# Nanobody variants against a bacterial DUF4440 domain-containing protein

Target, a bacterial DUF4440 domain-containing protein: MKELENYILSVNTCDEALIREVWSAQDICSMIFPKGEIEGLQAIIDSFYHGAMAQYEKRKLQQDAVKIQEFGDITIVRFYWTLYAIMRDSGEHIINKGRETQVYRSFPTGKKLIHVHYSRLP

Starting nanobody, numbered sequentially rather than by an antibody scheme: QVQLQESGGGLVQPGGSLRLSCAASGFTVSSYQMSWVRQAPGEGREWVSSIFPIGSSTYYADSVKGRFTIARDNVKNTLYLLMDSLKSDDTAVYYCARFDQVMLRFSWGQGTQVTVSS

A model of the two together, with the target as the first chain:
Amino acid sequence: MKELENYILSVNTCDEALIREVWSAQDICSMIFPKGEIEGLQAIIDSFYHGAMAQYEKRKLQQDAVKIQEFGDITIVRFYWTLYAIMRDSGEHIINKGRETQVYRSFPTGKKLIHVHYSRLP
Amino acid sequence: QVQLQESGGGLVQPGGSLRLSCAASGFTVSSYQMSWVRQAPGEGREWVSSIFPIGSSTYYADSVKGRFTIARDNVKNTLYLLMDSLKSDDTAVYYCARFDQVMLRFSWGQGTQVTVSS
């Protein structure tokens, strides 16, 4: 799914133009993570991309076992992921694994991401 | 209580320089990921720069690389943004922010206005 690949690239690069192309500008976007949630696209850009992901000097996010379900103008994507990263401050190499549900809305211009819910695997 | 107070904004000509300050209280600046974020009139917030705790690693938006420098003074518990080669596109309110890596949330100051005008 091209939109999921673009999301992965947005995480790997933190490129703001790509981030704004991936996420819906017309919906209230949200992200749930293990200890809480972020509501609003600007808050996701600030806190997830330029907060949490900025802790890494290098990032490589990979999807696995992708499942796609379509319900009219809504698409639900579920997958496993692995994040290979290098901590910016310490240089420590990190491997984190998790599972994720994403919700996309269809527009004439393509599918846009509106919701992410992820959890961490042990 | 966490408090952030920005200062040092003002009116400056294109090509000029400014130093913004963010006085922090209720926490140690060097122990947190600290950021500068700006907002131009009628626009969303734009992330500018961050500095990280231990190694003092820095991270800049492409639009400011080579012109802006983020720094901190641990004795004064103060964050700085040194801005050189200012352009009209840099006109904005500049906010100092502290990142809570557990709640994935920034705490913000009140902002300081920077206006670059000929």

All structures and effects on binding described here are computed predictions, not measurements.

1. Changing the binder's Gln33 to Phe in CDR1 and Gly55 to Asp in CDR2 is predicted to be very harmful. In the starting design, Gln33 hydrogen-bonds to the backbone of target His50 and Gly51, and the Gly55 backbone bonds to target Asp89. Phe cannot make Gln's bonds, and Asp may repel Asp89, but the variant has no reliable placement and neither substitution can be blamed alone.

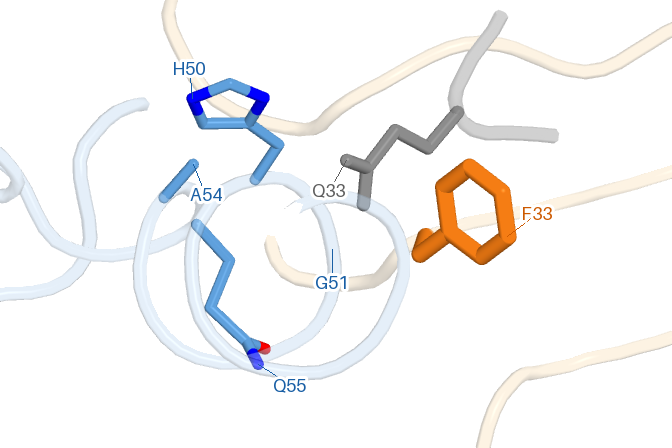
Gln33 to Phe near target His50, Gly51, Ala54 and Gln55, with the old side chain gray, the new one orange and target residues blue. Each close-up shows one of several predicted models, with close polar atoms joined by dashes; only those that persist from model to model count as bonds in the text.

2. Phe99 to Asn, in the binder's CDR3, is computed to be strongly unfavorable. The Phe ring lies against target Ser47, Gly51 and Ala52, small helical residues that leave room for a broad, flat side chain. Short, polar Asn probably cannot cover this patch, and no dependable binding geometry emerges.

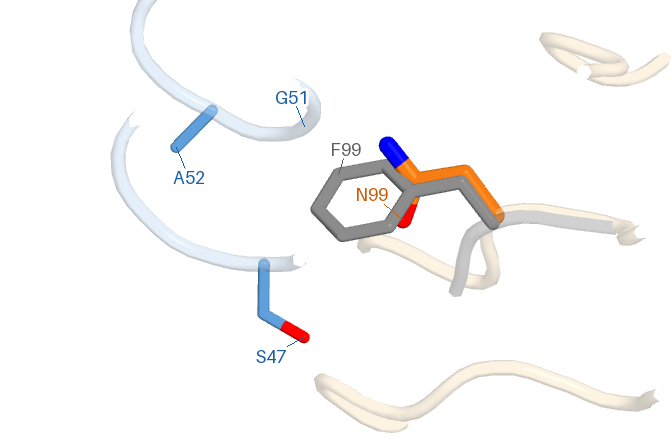
Phe99 to Asn, overlaid on the parent's pose, with target Ser47, Gly51 and Ala52.

3. With Phe99 to Val, the nanobody is predicted to bind far worse, and its position on the target is again uncertain. Val is nonpolar, so hydrophobicity alone seems insufficient: its short, branched side chain probably cannot span the surface that the ring covers.

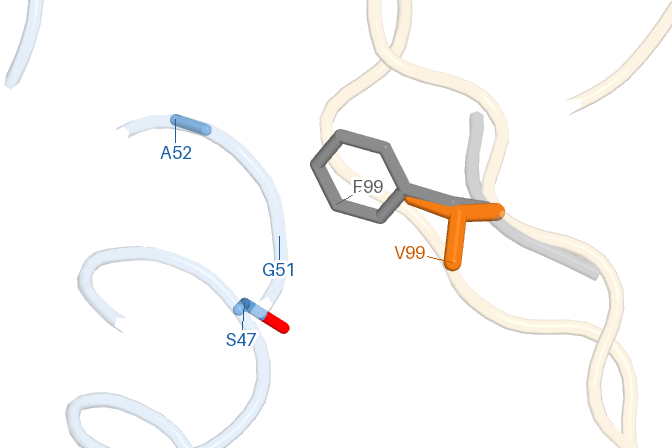
Phe99 to Val, overlaid on the parent's pose, with target Ser47, Gly51 and Ala52.

4. In CDR2, Phe52 to Leu is predicted to be severely damaging. Phe52 bridges the target's helical Ala54 and Gln55 and its loop residues Arg88 and Asp89. Leu may lack the flat face needed to meet both regions, though the modelled complex is too uncertain to show this.

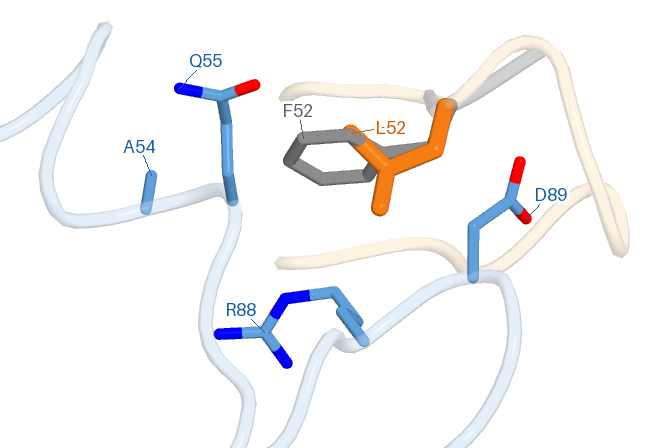
Phe52 to Leu, superimposed on the parent's pose, with target Ala54, Gln55, Arg88 and Asp89.

5. The Phe99 to Tyr variant underperforms badly in silico and finds no convincing fit. Tyr keeps the ring and adds only a hydroxyl. The site against target Ser47, Gly51 and Ala52 may have no room for that group, or no hydrogen-bond partner to offset burying it.

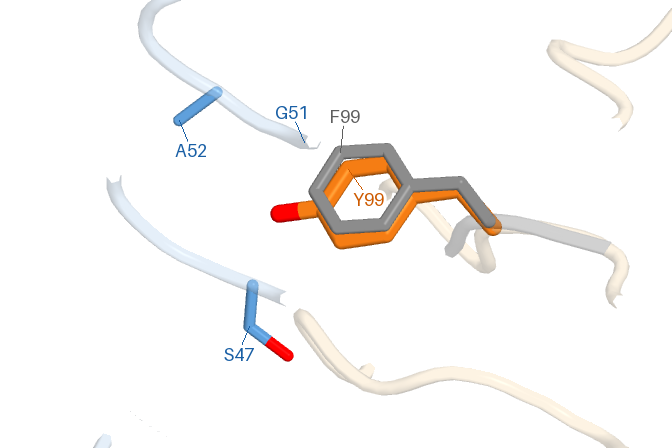
Phe99 to Tyr, overlaid on the parent's pose, with target Ser47, Gly51 and Ala52.

6. Val102 to Glu, in CDR3, is computed to be favorable and joins the parent sequence, the running best on which later variants are built. Val only grazes target Phe33 and Lys35, whereas Glu lies along Lys35, a loop residue, and forms a salt bridge with it. Elsewhere, binder Gln101 gains a hydrogen bond to target Gln55, while binder Gly55 and Ser57 lose theirs to target Asp89 and Arg88. The new CDR3 contacts appear to outweigh those CDR2 losses.

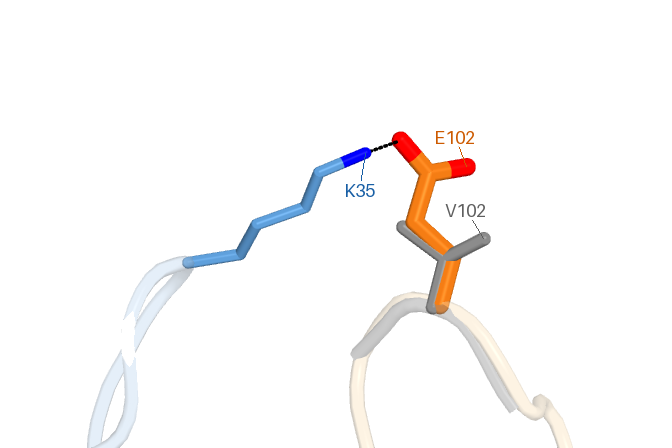
Val102 to Glu beside target Lys35.

7. Glu102 to Trp is predicted to be very harmful relative to the new parent sequence. Trp still rests against target Lys35, but the salt bridge disappears, as does the hydrogen bond from binder Gln101 to target Gln55. Taken with Val, this suggests that a complementary charge matters more here than nonpolar bulk.

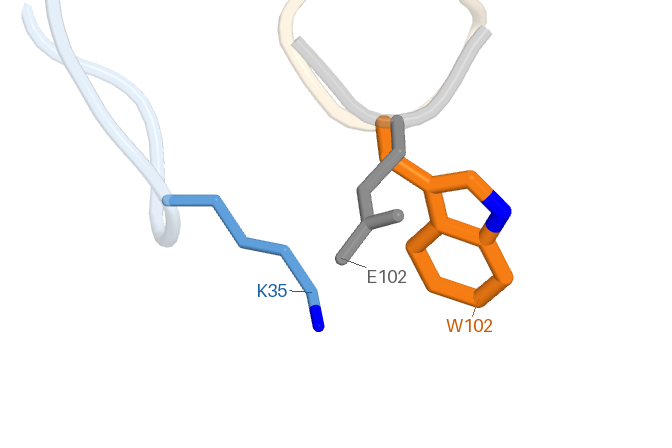
Glu102 to Trp beside target Lys35.

8. Leu104 to Trp, also in CDR3, is predicted to be advantageous and is carried forward. Both residues contact target Phe33 and Ala52 and make a backbone hydrogen bond to target Ser47, but Trp meets target Phe48 in place of Ile38. Its large ring system plausibly fills this aromatic site between strand and helix more fully. Binder Phe106 also gains contact with target His50, although binder Arg45 loses its backbone bond to target Gln42 and binder Glu102 no longer lies closely along target Lys35.

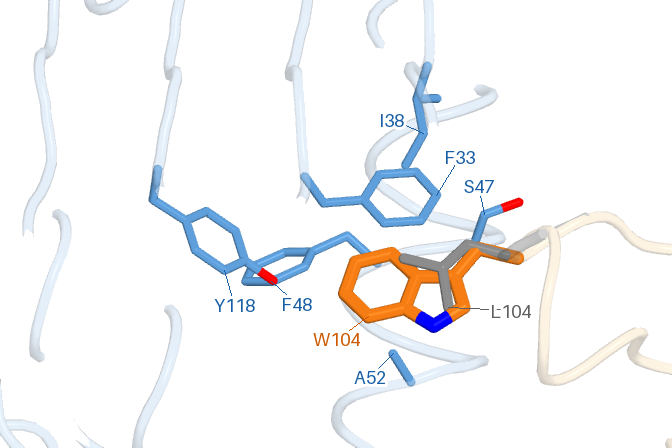
Leu104 to Trp among target Phe33, Ile38, Ser47, Phe48, Ala52 and Tyr118.

9. Changing Phe52 to Val is computed to be strongly unfavorable. In the parent, the ring reaches target Ala54, Gln55 and Arg88; Val reaches only Arg88, and binder Phe106 loses target His50. Binder Tyr59 now touches target Ala54 and binder Arg45 regains its bond to target Gln42, but these apparently do not make up for the missing ring.

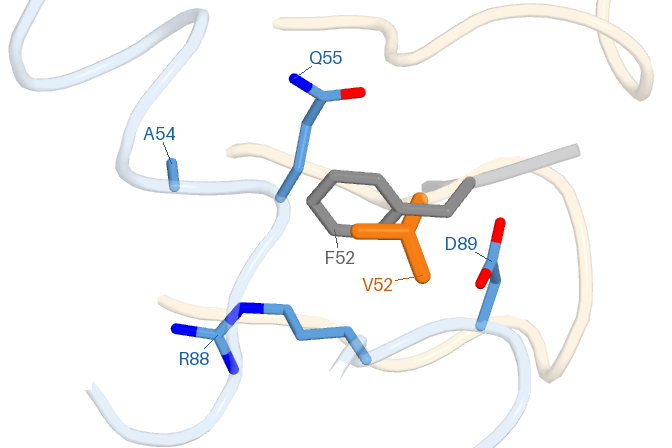
Phe52 to Val with target Ala54, Gln55, Arg88 and Asp89.

10. A variant carrying Phe99 to Leu is predicted to bind much worse, with no trustworthy arrangement of the two chains. Leu comes closer to Phe in size than Val does, yet the surface formed by target Ser47, Gly51 and Ala52 seems to need a planar partner as well as a nonpolar one.

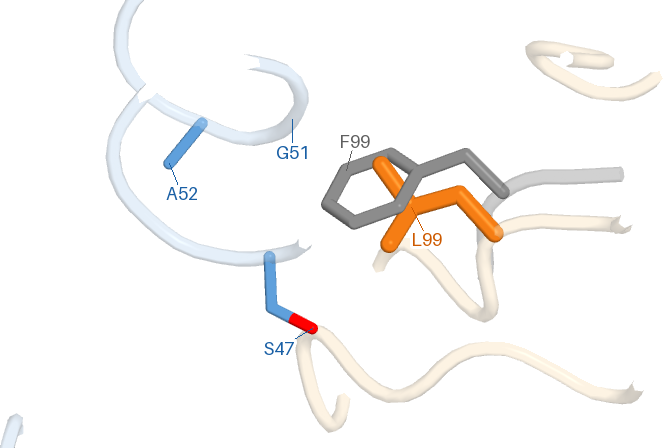
Phe99 to Leu with target Ser47, Gly51 and Ala52.

11. Arg105 to Leu, in CDR3, is predicted to be harmless but brings no clear gain, so the parent sequence stays unchanged. Either side chain only brushes target Ser47, and binder Trp104 picks up contact with target Ile38. The positive charge at this peripheral position seems to contribute little.

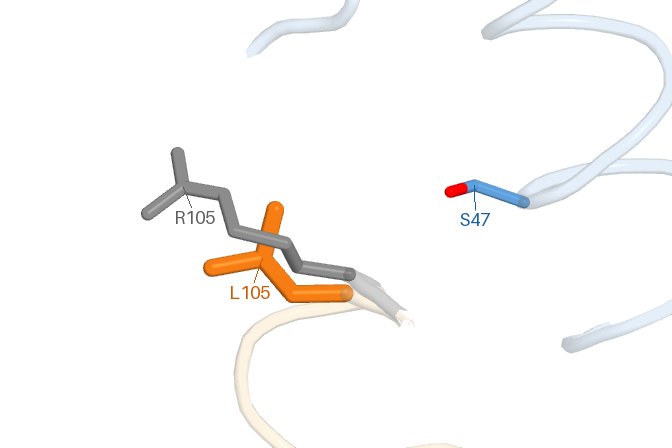
Arg105 to Leu near target Ser47.

12. In CDR2, Ile54 to Val is predicted to be tolerated, performing about level with the parent sequence, and is not retained. Both residues sit against target Asp89 and hydrogen-bond to it through the backbone. Neither interaction appears to need Ile's extra carbon.

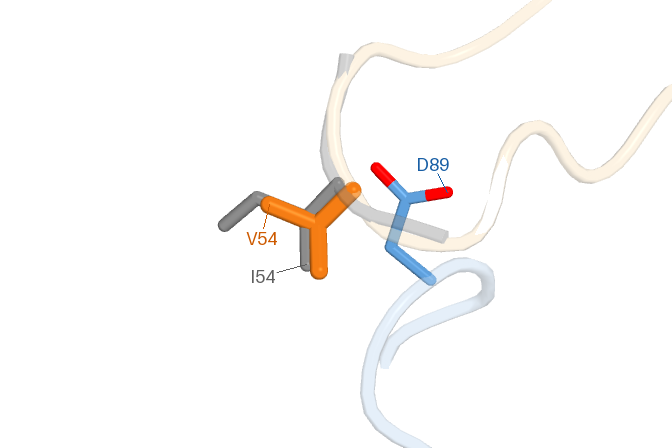
Ile54 to Val beside target Asp89.

13. Combining Ser56 to Tyr in CDR2 with Phe99 to Thr in CDR3 is predicted to be severely damaging. Ser56 has only marginal contact with target Asp89, whereas Phe99 covers the target's helical patch. The variant cannot be placed reliably. Earlier results make Thr99 the likelier cause, but this pair does not separate the two substitutions.

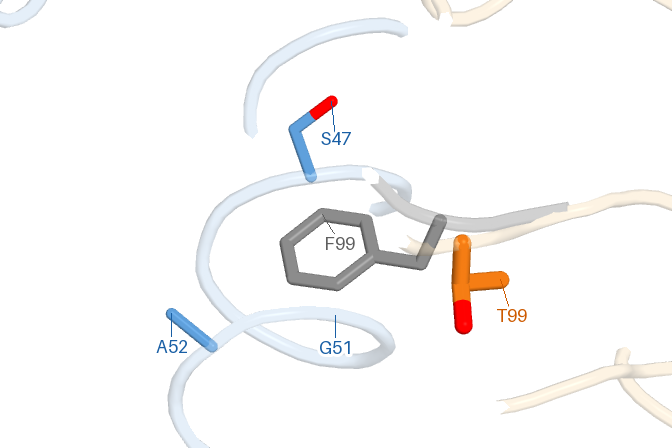
Phe99 to Thr in the double variant, overlaid on the parent's pose, with target Ser47, Gly51 and Ala52.

14. Phe99 to Thr on its own also underperforms by a wide margin in silico, leaving the binding geometry unresolved. Small, branched and polar, Thr probably leaves target Ser47, Gly51 and Ala52 poorly covered. This substitution is enough to produce a large loss, so the effect of Tyr56 remains unknown.

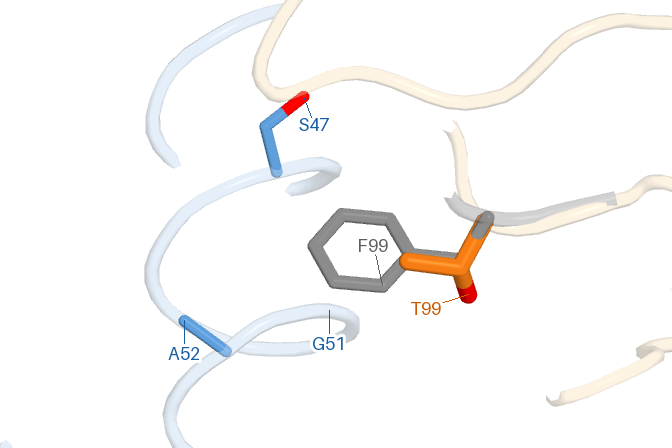
Phe99 to Thr alone, overlaid on the parent's pose, with target Ser47, Gly51 and Ala52.

15. Gln101 to Leu, in CDR3, is computed to be unfavorable. Leu presses against target Gln55, which Gln101 only skims in the current parent, while binder Phe106 loses contact with target His50. A nonpolar group may suit the Gln55 amide poorly, or it may shift the loop at Phe106's expense.

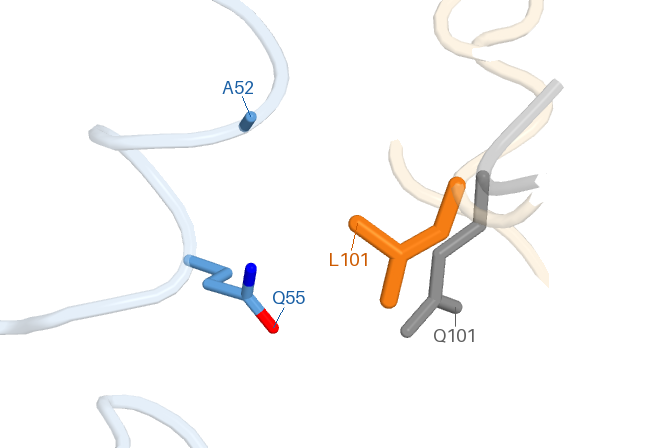
Gln101 to Leu with target Ala52 and Gln55.

16. With Gln101 to Tyr, the nanobody is likewise predicted to bind worse. Contact with target Gln55 again grows while binder Phe106 parts from target His50. Two quite different side chains give the same trade, suggesting that closer packing here does not repay the disturbance elsewhere in CDR3.

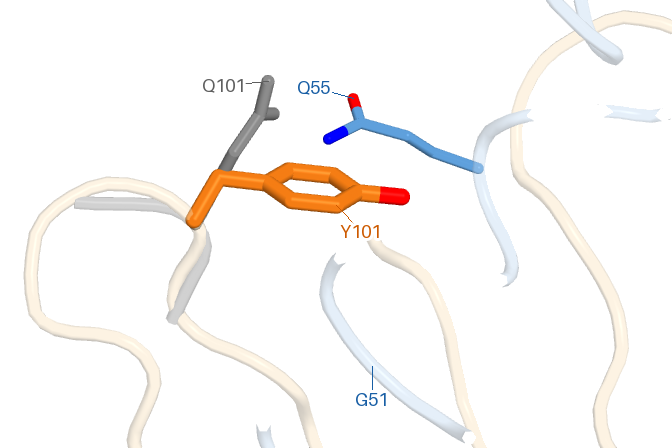
Gln101 to Tyr with target Gly51 and Gln55.

17. Phe52 to His is predicted to be very harmful. His keeps contact with target Arg88 and adds a hydrogen bond to the backbone of target Ala54, but gives up the packing against Ala54 and Gln55. Binder Ile54 also stops resting against target Asp89. Together with Leu and Val, this points to a need for a ring that is both broad and nonpolar.

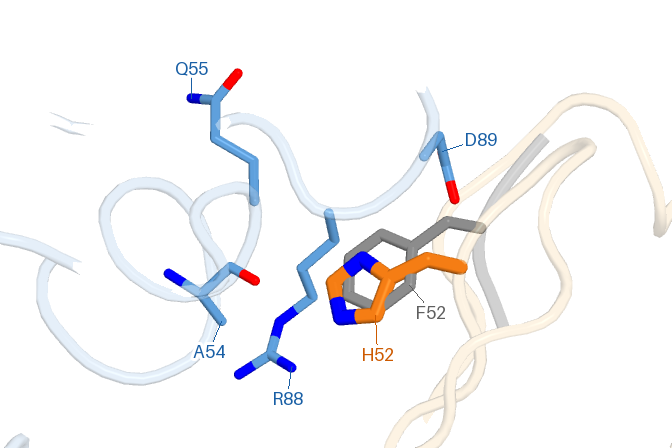
Phe52 to His with target Ala54, Gln55, Arg88 and Asp89.

18. The variant pairing Ile54 to Leu with Arg105 to Tyr outperforms the parent sequence in silico, and both substitutions are kept. Leu54 loses the backbone hydrogen bond to target Asp89 but stays against that residue and extends to Ser90 in the same target loop. Tyr105, like Arg, hardly reaches target Ser47. These contacts do not clearly explain the gain, and neither substitution can be credited separately.

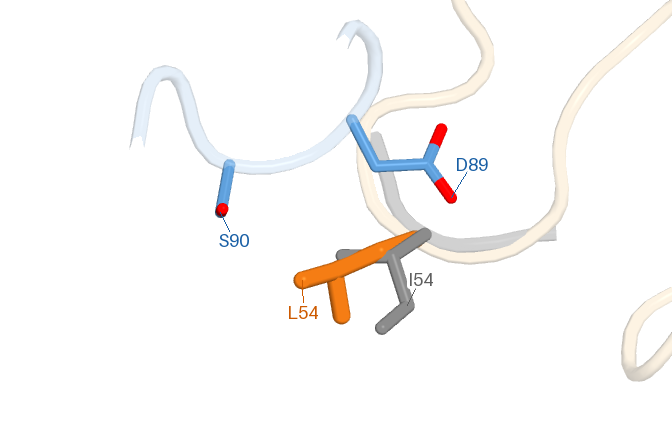
Ile54 to Leu with target Asp89 and Ser90.

19. Phe106 to Ser, in CDR3, is computed to be strongly unfavorable. The ring spreads across target Asp46, Ser47, His50 and Gly51, on neighboring helical turns. Ser is presumably too small and polar to replace that surface, and the variant yields no credible complex.

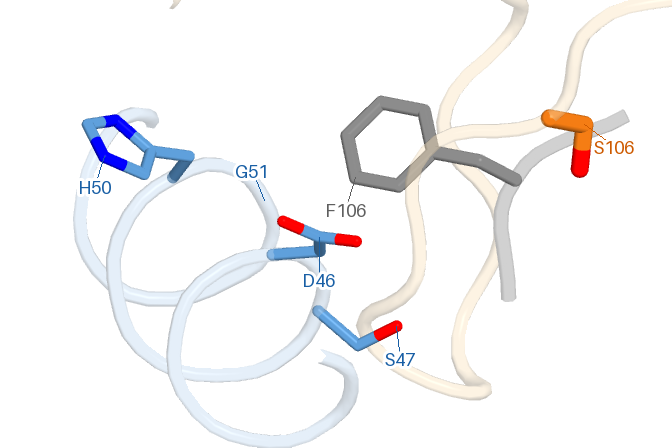
Phe106 to Ser, superimposed on the parent's pose, with target Asp46, Ser47, His50 and Gly51.

The best design overall is variant 18, which carries Ile54 to Leu, Val102 to Glu, Leu104 to Trp and Arg105 to Tyr. It is predicted to bind far better than the starting nanobody, and its interface is modelled with confidence.

Final sequence: QVQLQESGGGLVQPGGSLRLSCAASGFTVSSYQMSWVRQAPGEGREWVSSIFPLGSSTYYADSVKGRFTIARDNVKNTLYLLMDSLKSDDTAVYYCARFDQEMWYFSWGQGTQVTVSS

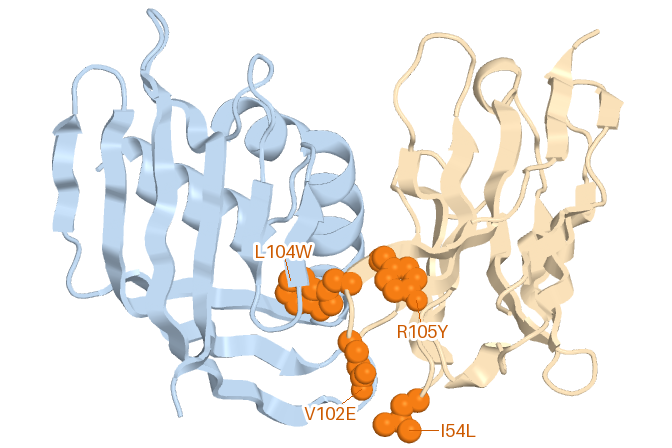
The whole final complex, with the target pale blue, the binder pale orange and side chains that differ from the start as orange spheres.

The predictions favor a binder that lays aromatic side chains over the target's helical surface from Asp46 to Gln55. Binder Phe99 covers target Ser47, Gly51 and Ala52 and accepts none of the replacements tried, even Tyr. Binder Phe106 covers the adjoining patch around target His50, and binder Phe52 links target Ala54 to Arg88. At binder position 104, facing target Phe33 and Phe48, Trp is preferred to Leu.

Around this core, the predictions favor polar partners. In the final model, binder Gln33 bonds to the backbone of target His50, and binder Gln101 to target Gln55. The nanobody framework contributes a salt bridge from Arg45 to target Asp46 and packing from Trp47 against target Asp46 and His50, though neither position is varied. Glu is the preferred residue of those tried at binder position 102, probably because of target Lys35, although that pairing is not among the final model's main contacts.

Binder positions 54 and 105 offer the most room for change, with aliphatic residues accepted at 54 and quite varied side chains at 105. The predictions argue against smaller or more polar replacements for the three interface phenylalanines, and against bulky, largely nonpolar residues at 101 and 102.